# Designing a minibinder against an archaeal methyltransferase

The target is an archaeal protein annotated as containing a methyltransferase small domain. The site combines a pair of phenylalanines, several charged side chains and a largely acidic loop. The starting binder has 65 residues and meets this site with its second and third helices.

Target sequence: MTYEPQEDSYLLLEYVKQLAYGKVLDMGAGSGILAKQAVYSQQVEEVVAVDIDEQSIEELNRDDIKGLRAFQSNLFANITEKFDTIVFNPPYLPKDEKDEDIALDGGVKGYEVIEMFLKNAKKHLKPAGIILMVFSNRTGKKEIDKIIKREGYRFELLEKKSLDFFEELYVYKIVTK

Starting binder: MSIFEQIEELVRNIPGLTDEKREKFAQGAREAEANGNRAMLRRLARILRQMRVEAEDEQAEAQSQ

Computed backbone of the complex, before any changes:
Amino acid sequence: MTYEPQEDSYLLLEYVKQLAYGKVLDMGAGSGILAKQAVYSQQVEEVVAVDIDEQSIEELNRDDIKGLRAFQSNLFANITEKFDTIVFNPPYLPKDEKDEDIALDGGVKGYEVIEMFLKNAKKHLKPAGIILMVFSNRTGKKEIDKIIKREGYRFELLEKKSLDFFEELYVYKIVTK
Amino acid sequence: MSIFEQIEELVRNIPGLTDEKREKFAQGAREAEANGNRAMLRRLARILRQMRVEAEDEQAEAQSQ
Repeated sequence: MTYEPQEDSYLLLEYVKQLAYGKVLDMGAGSGILAKQAVYSQQVEEVVAVDIDEQSIEELNRDDIKGLRAFQSNLFANITEKFDTIVFNPPYLPKDEKDEDIALDGGVKGYEVIEMFLKNAKKHLKPAGIILMVFSNRTGKKEIDKIIKREGYRFELLEKKSLDFFEELYVYKIVTK
Repeated sequence: MSIFEQIEELVRNIPGLTDEKREKFAQGAREAEANGNRAMLRRLARILRQMRVEAEDEQAEAQSQ
């Protein structure tokens, strides 16, 4: 079963529709809701969708969508191309892929995936390329902001959305300095 | 341990959690459990685990100063 769309994906989709252009990478594509919408946008030339989950990739490729390519990758491990737009809805916590009783393994701090993404994303951006990313305050906004600046980016807050239980979502547009 | 019981343990043991926040999560967990809302239980557990990480990081930072 592929990843089911969540509120963070729908919030990010709003800005993907408005801002994504050229050659687009959908990193962590899941069910492909972002990639599938982006490929129909007038300013988008093609979409590459990647996910670590092989089943998600197989399902996306089965749909045979013109302008969309999908393949397995752990972040940028299998990516050599550069993009005008990179879209990323990162996992905030490691998921237990098997069990209803989800436990957080091993002291993962929540932002480590975003840190690895940002360290490698600059190499895969074309000139004037943008990153569109959503994340939760629970992932560590202060640390994410520090990482963005440290790695040579600047960001614009596109939207903050308050959810119940003291959770907030942030959508950032991130560009190289 | 069930996810509801994990939530109860988290609510009880996260340092620095205000009484208001403890009650909000406890009530949310009770309602989700009563309604069989497993998705909400998972969401509450996720949020609480992240709040625990934040609390542990704050304790580590305070010790280094």

All structures and binding changes described here are computational predictions, not experimental observations. Each candidate is compared with the parent sequence, the best design so far, and its mutations are discarded unless it becomes the new parent. Mutations are always in the binder, and because they come in groups, their individual effects can only be inferred.

## Helix 3 and its charged surroundings

The first candidate changes arginine 42 to proline and arginine 49 to glutamate, and is predicted to be harmful. Arg42 has no steady contact, while Arg49 rests against target Leu104. The model cannot place the candidate reliably, perhaps because proline disrupts the helix.

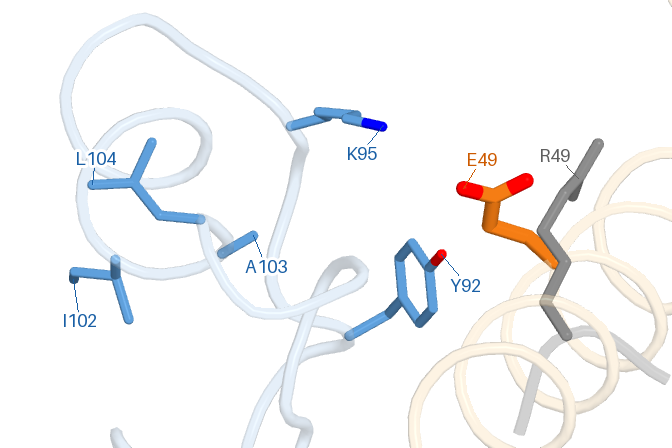
Arginine 49 to glutamate near target Ile102, Ala103 and Leu104, with the old side chain gray, the new one orange and target residues blue. These views use one predicted model apiece and draw its polar contacts as dashes; the text goes by what most predictions agree on, which may be fewer bonds.

Changing methionine 40 to leucine, isoleucine 47 to tyrosine and glutamine 50 to threonine is expected to reduce affinity sharply. In the parent, Met40 grazes target Phe165, Ile47 lies against target Glu167 and Gln50 against target Arg138. No dependable binding mode remains; tyrosine may be too bulky for its position.

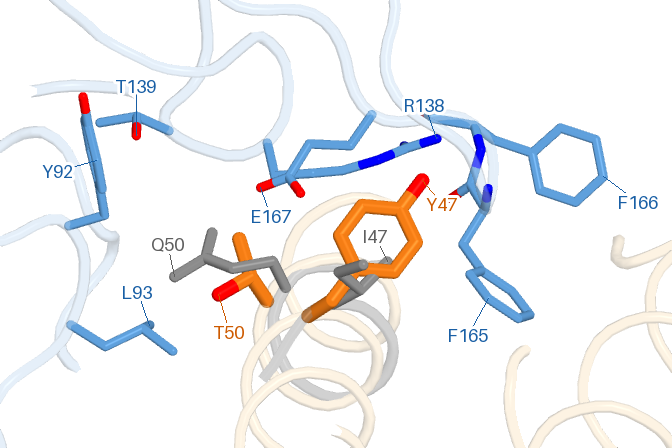
Isoleucine 47 to tyrosine and glutamine 50 to threonine, overlaid on the parent's pose near target Arg138 and Glu167.

Glycine 28 to aspartate, arginine 49 to phenylalanine and glutamate 54 to arginine are together predicted to be very harmful. The binder's position becomes uncertain. Plausibly, Arg54 repels target Arg138, with which Glu54 forms a salt bridge, while Asp28 brings charge beside target Phe165.

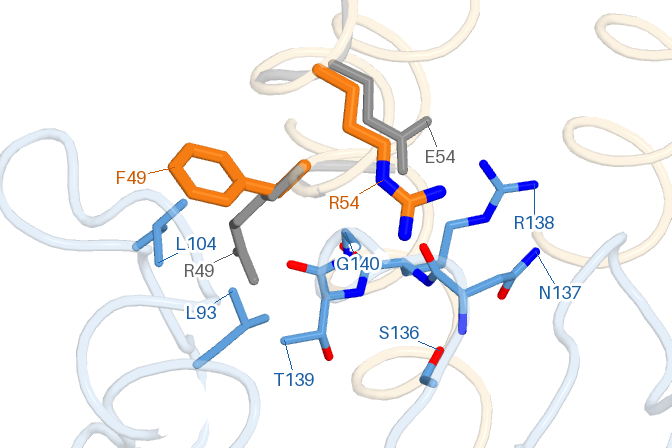
Arginine 49 to phenylalanine and glutamate 54 to arginine, overlaid on the parent's pose near target Leu104 and Arg138.

## The phenylalanine pair and neighboring salt bridges

A candidate with isoleucine 3 to leucine, phenylalanine 25 to lysine and arginine 43 to leucine is expected to reduce affinity greatly. Ile3 has no steady contact, but Phe25 packs against target Phe165 and Phe166, and Arg43 pairs with target Asp164 and Glu167. Removing both an aromatic ring and this charge pairing may explain why no credible complex emerges.

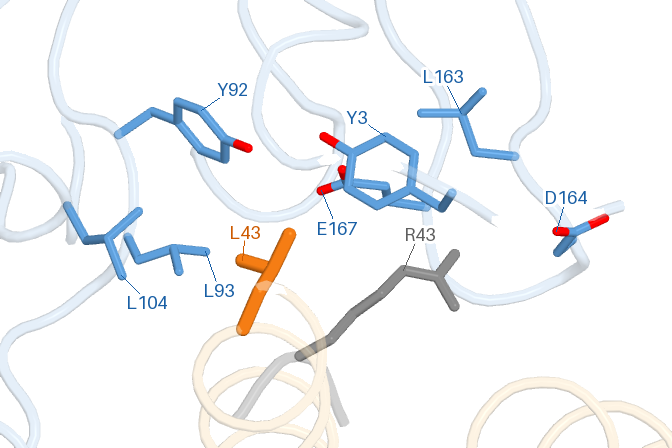
Arginine 43 to leucine near target Asp164 and Glu167.

Serine 2 to glycine with glutamate 54 to isoleucine is predicted to be harmful. The docking is unreliable. Since Ser2 has no lasting target contact, the likelier cause is that isoleucine cannot supply a negative charge to target Arg138.

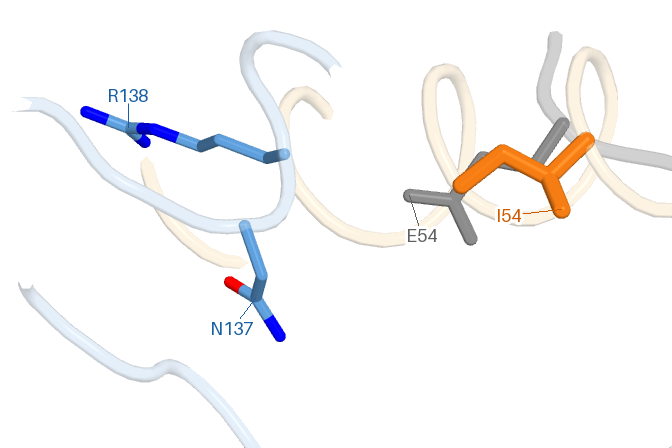
Glutamate 54 to isoleucine near target Asn137 and Arg138.

Lysine 24 to alanine with isoleucine 47 to valine is expected to reduce affinity. Lys24 lies against both target phenylalanines, a reminder that lysine's long carbon chain can provide nonpolar packing. Both replacements are smaller and probably leave gaps, although the model gives no firm placement to inspect.

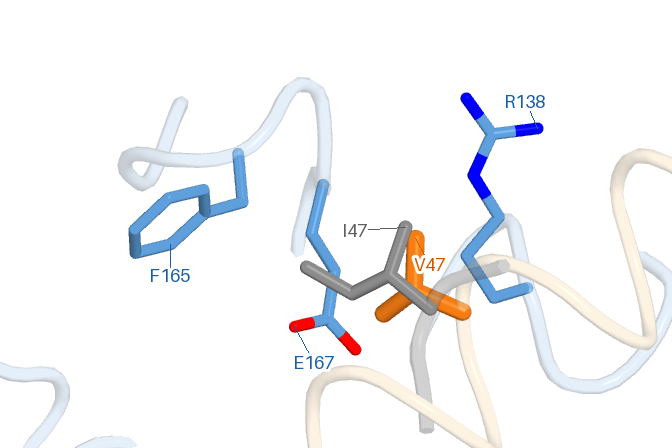
Isoleucine 47 to valine near target Arg138, Phe165 and Glu167.

Combining arginine 43 to isoleucine, valine 53 to leucine and glutamate 54 to threonine is predicted to be harmful. The binder docks differently, with Ile43 against target Tyr3 and neither Leu53 nor Thr54 in steady contact. The new packing apparently does not repay the salt bridges lost at positions 43 and 54.

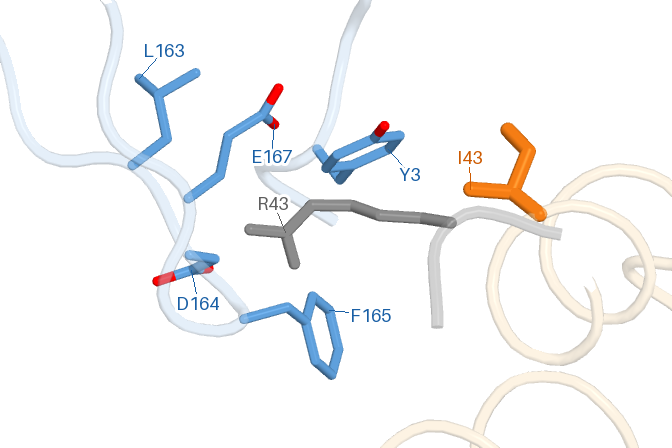
Arginine 43 to isoleucine near target Tyr3, Asp164 and Glu167.

With lysine 24 to leucine, arginine 43 to histidine and glutamate 54 to glutamine, affinity is expected to fall. No clear binding mode appears. Histidine is short and mostly neutral, and glutamine keeps glutamate's shape without its charge, so neither is likely to replace the parent's salt bridges.

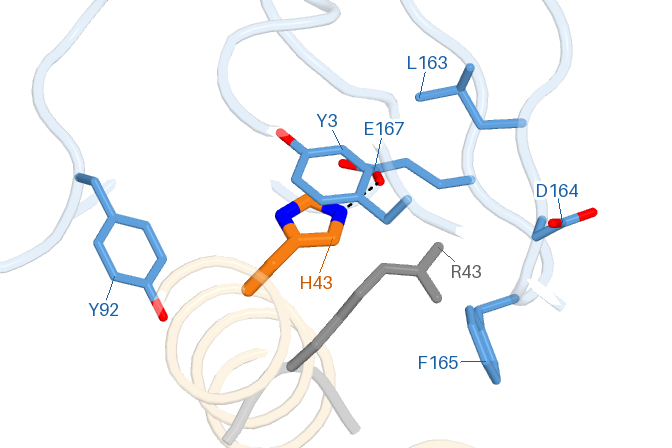
Arginine 43 to histidine near target Asp164 and Glu167.

Methionine 1 to arginine with phenylalanine 25 to asparagine is predicted to be very harmful. The model finds no convincing placement. Met1 has no steady contact in this parent, so suspicion falls on the small, polar Asn25, a poor partner for the target's aromatic rings.

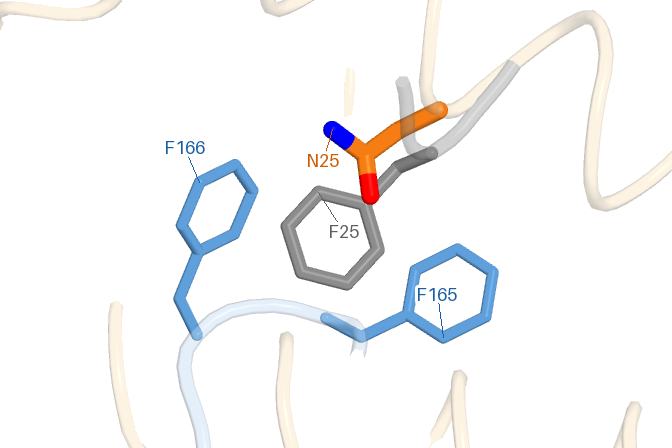
Phenylalanine 25 to asparagine, overlaid on the parent's pose near target Phe165 and Phe166.

## Helix 3 between the acidic loop and Arg138

Arginine 38 to alanine with glutamine 50 to glycine is expected to enhance affinity greatly. Position 38 gives up its salt bridge to target Glu100, and Gly50 only brushes target Arg138, but binder Met51 gains packing against target Phe166. Removing the glutamine side chain may let the helix settle more snugly, though neither mutation is tested alone. This candidate becomes the parent sequence.

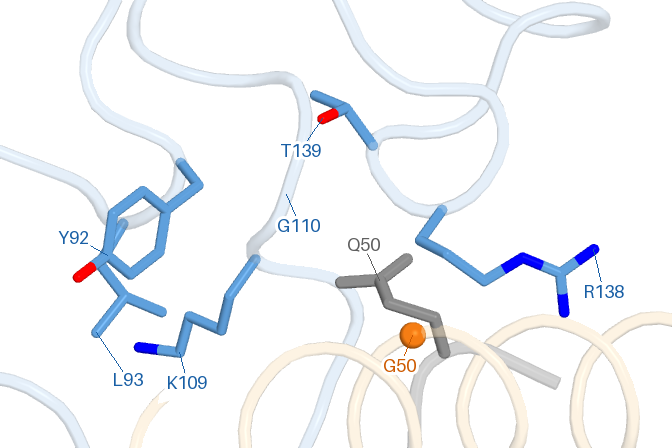
Glutamine 50 to glycine near target Tyr92, Leu93 and Arg138.

Changing lysine 21 to isoleucine, arginine 46 to valine and arginine 52 to tryptophan is predicted to be very harmful. Ile21 still touches target Phe166, and Val46 meets target Tyr92 and Leu93 but cannot keep the salt bridge to Glu167. Trp52 loses the arginine's contacts with target Ala103 and Leu104. The binder shifts and gains contacts elsewhere, but these seem insufficient, as Arg43 also parts from target Asp164 and Met51 from target Phe166.

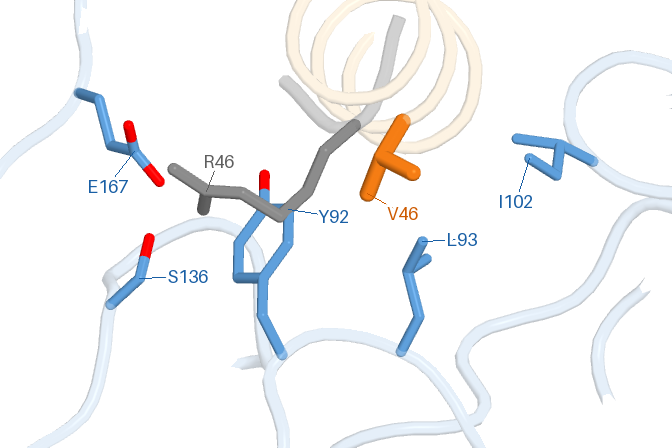
Arginine 46 to valine near target Tyr92, Leu93 and Glu167.

Leucine 44 to serine, arginine 49 to asparagine and glutamate 54 to phenylalanine are expected to reduce affinity steeply. The complex is poorly defined. Serine probably cannot cover target Phe165 as Leu44 does, and phenylalanine offers no salt bridge to target Arg138.

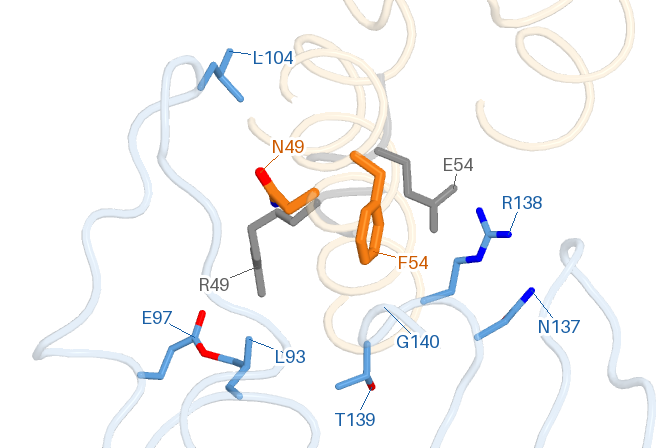
Arginine 49 to asparagine and glutamate 54 to phenylalanine, overlaid on the parent's pose near target Leu93 and Arg138.

Alanine 38 to arginine, arginine 49 to leucine and methionine 51 to phenylalanine are predicted to be helpful. The restored Arg38 now pairs with target Asp99 and hydrogen bonds to the backbone of target Glu97. Leu49 lightly touches target Leu93 and Ala103, while Phe51 keeps methionine's partners, target Arg138 and Phe166, which a flat ring may suit better. Binder Ala39 also reaches target Pro5, and Arg42 engages target Leu93 and Pro94. All three mutations pass into the parent sequence.

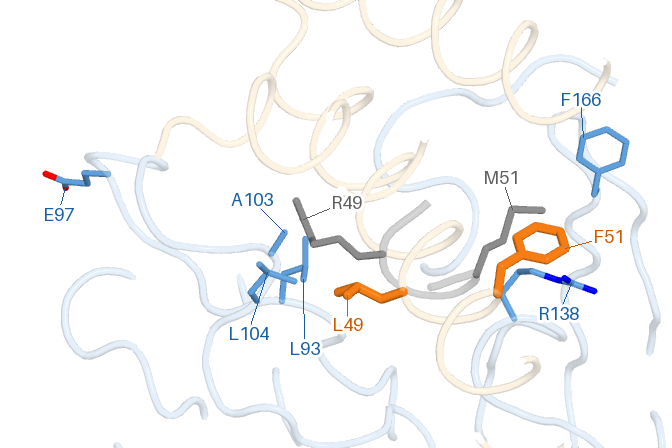
Arginine 49 to leucine and methionine 51 to phenylalanine near target Leu93, Ala103, Arg138 and Phe166.

Glutamate 23 to alanine with alanine 45 to leucine is expected to enhance affinity. Position 23 has no steady contact either way. Where Ala45 only skims target Leu93, Leu45 packs against target Ile102, a nonpolar match that probably contributes. Binder Met1 gains hydrogen bonds to target Asp101, and Arg52 to the backbone of target Ala103. This becomes the parent sequence.

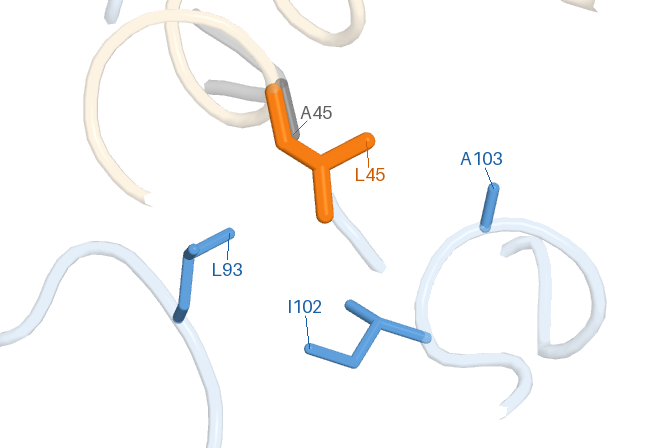
Alanine 45 to leucine near target Leu93, Ile102 and Ala103.

## The aromatic patch and the acidic loop

Lysine 24 to phenylalanine, arginine 46 to aspartate and phenylalanine 51 to tyrosine are predicted to be very harmful. No trustworthy placement results. Asp46 would put a negative charge where arginine pairs with target Glu167, and the other mutations may disturb packing around target Phe166.

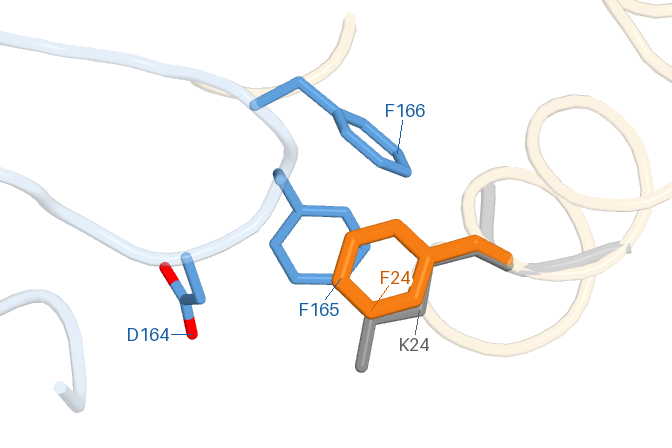
Lysine 24 to phenylalanine, overlaid on the parent's pose near target Asp164, Phe165 and Phe166.

Arginine 38 to histidine with leucine 49 to lysine is expected to reduce affinity markedly. Position 38 lets go of target Asp96, Glu97 and Asp99, and position 49 of target Ala103. The binder shifts, and its Met1 and Ile3 lose hold of the same loop. Positive charge alone evidently does not suit every position along this acidic stretch.

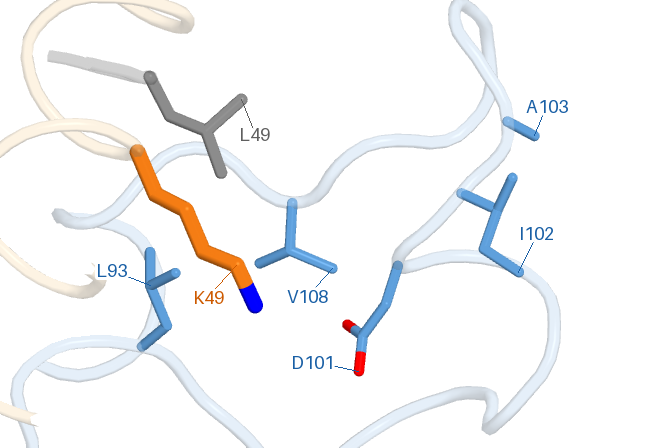
Leucine 49 to lysine near target Leu93, Ile102 and Ala103.

Phenylalanine 25 to tryptophan with isoleucine 47 to leucine is predicted to be very harmful. Both keep their packing partners, but binder Arg38 and Arg42 lose hydrogen bonds to the backbones of target Asp96 and Pro94, respectively. Altered shape may unsettle the fit, though the contacts do not fully explain so large an effect.

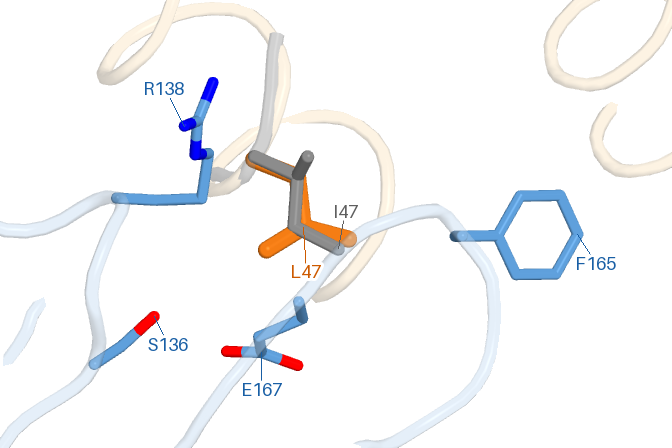
Isoleucine 47 to leucine near target Arg138, Phe165 and Glu167.

Glutamine 6 to asparagine with arginine 43 to phenylalanine is expected to reduce affinity. Gln6 hydrogen bonds to the backbone of target Asp99, Ile102 and Ala103, whereas the shorter Asn6 only rests on Leu104. Phe43 packs against target Tyr3 and Phe165 but forfeits the salt bridges, and binder Met1 releases target Asp101. New contacts, including binder Lys24 pairing with target Asp164, apparently do not compensate.

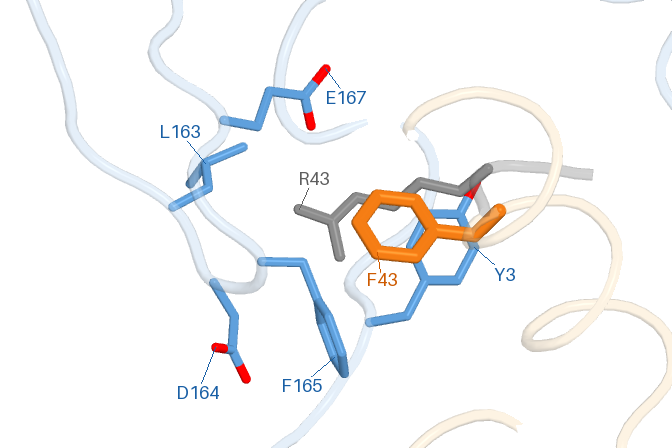
Arginine 43 to phenylalanine near target Tyr3, Asp164, Phe165 and Glu167.

## The whole interface

The best design carries glutamate 23 to alanine, alanine 45 to leucine, arginine 49 to leucine, glutamine 50 to glycine and methionine 51 to phenylalanine. Its interface is modelled with confidence, and its predicted binding is far better than that of the starting binder.

Final binder: MSIFEQIEELVRNIPGLTDEKRAKFAQGAREAEANGNRAMLRRLLRILLGFRVEAEDEQAEAQSQ

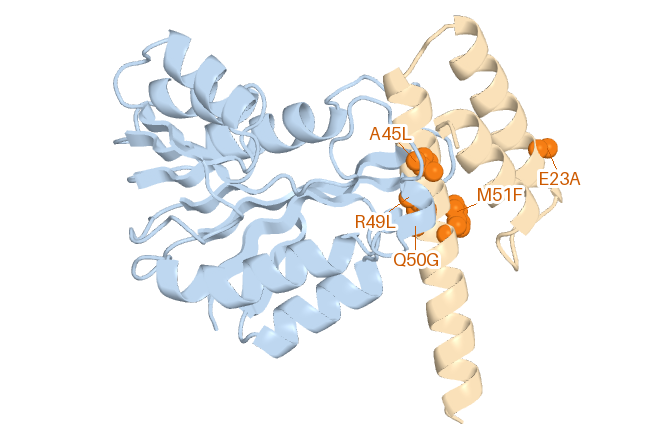
The final complex, with the target pale blue, the binder pale orange and side chains that differ from the start as orange spheres.

The predictions favor closely fitted packing around target Phe165 and Phe166, supplied by binder Lys21, Lys24, Phe25, Leu44 and Phe51. Beside this patch they favor Ile47, a minimal residue at position 50, and complementary charges: Arg43 and Arg46 facing the target's Asp164 and Glu167 region, and Glu54 facing its Arg138. Along the target's acidic loop, they favor Arg38 and Arg42 for Asp99, Gln6 and Arg52 for backbone hydrogen bonds, and leucines at 45 and 49 for Ile102 and Ala103.

Within the limits of grouped mutations, the predictions argue against removing or reversing the charges at binder positions 43, 46 and 54, placing polar residues at 25 or 44, and assuming that similar side chains are interchangeable at 25 and 47.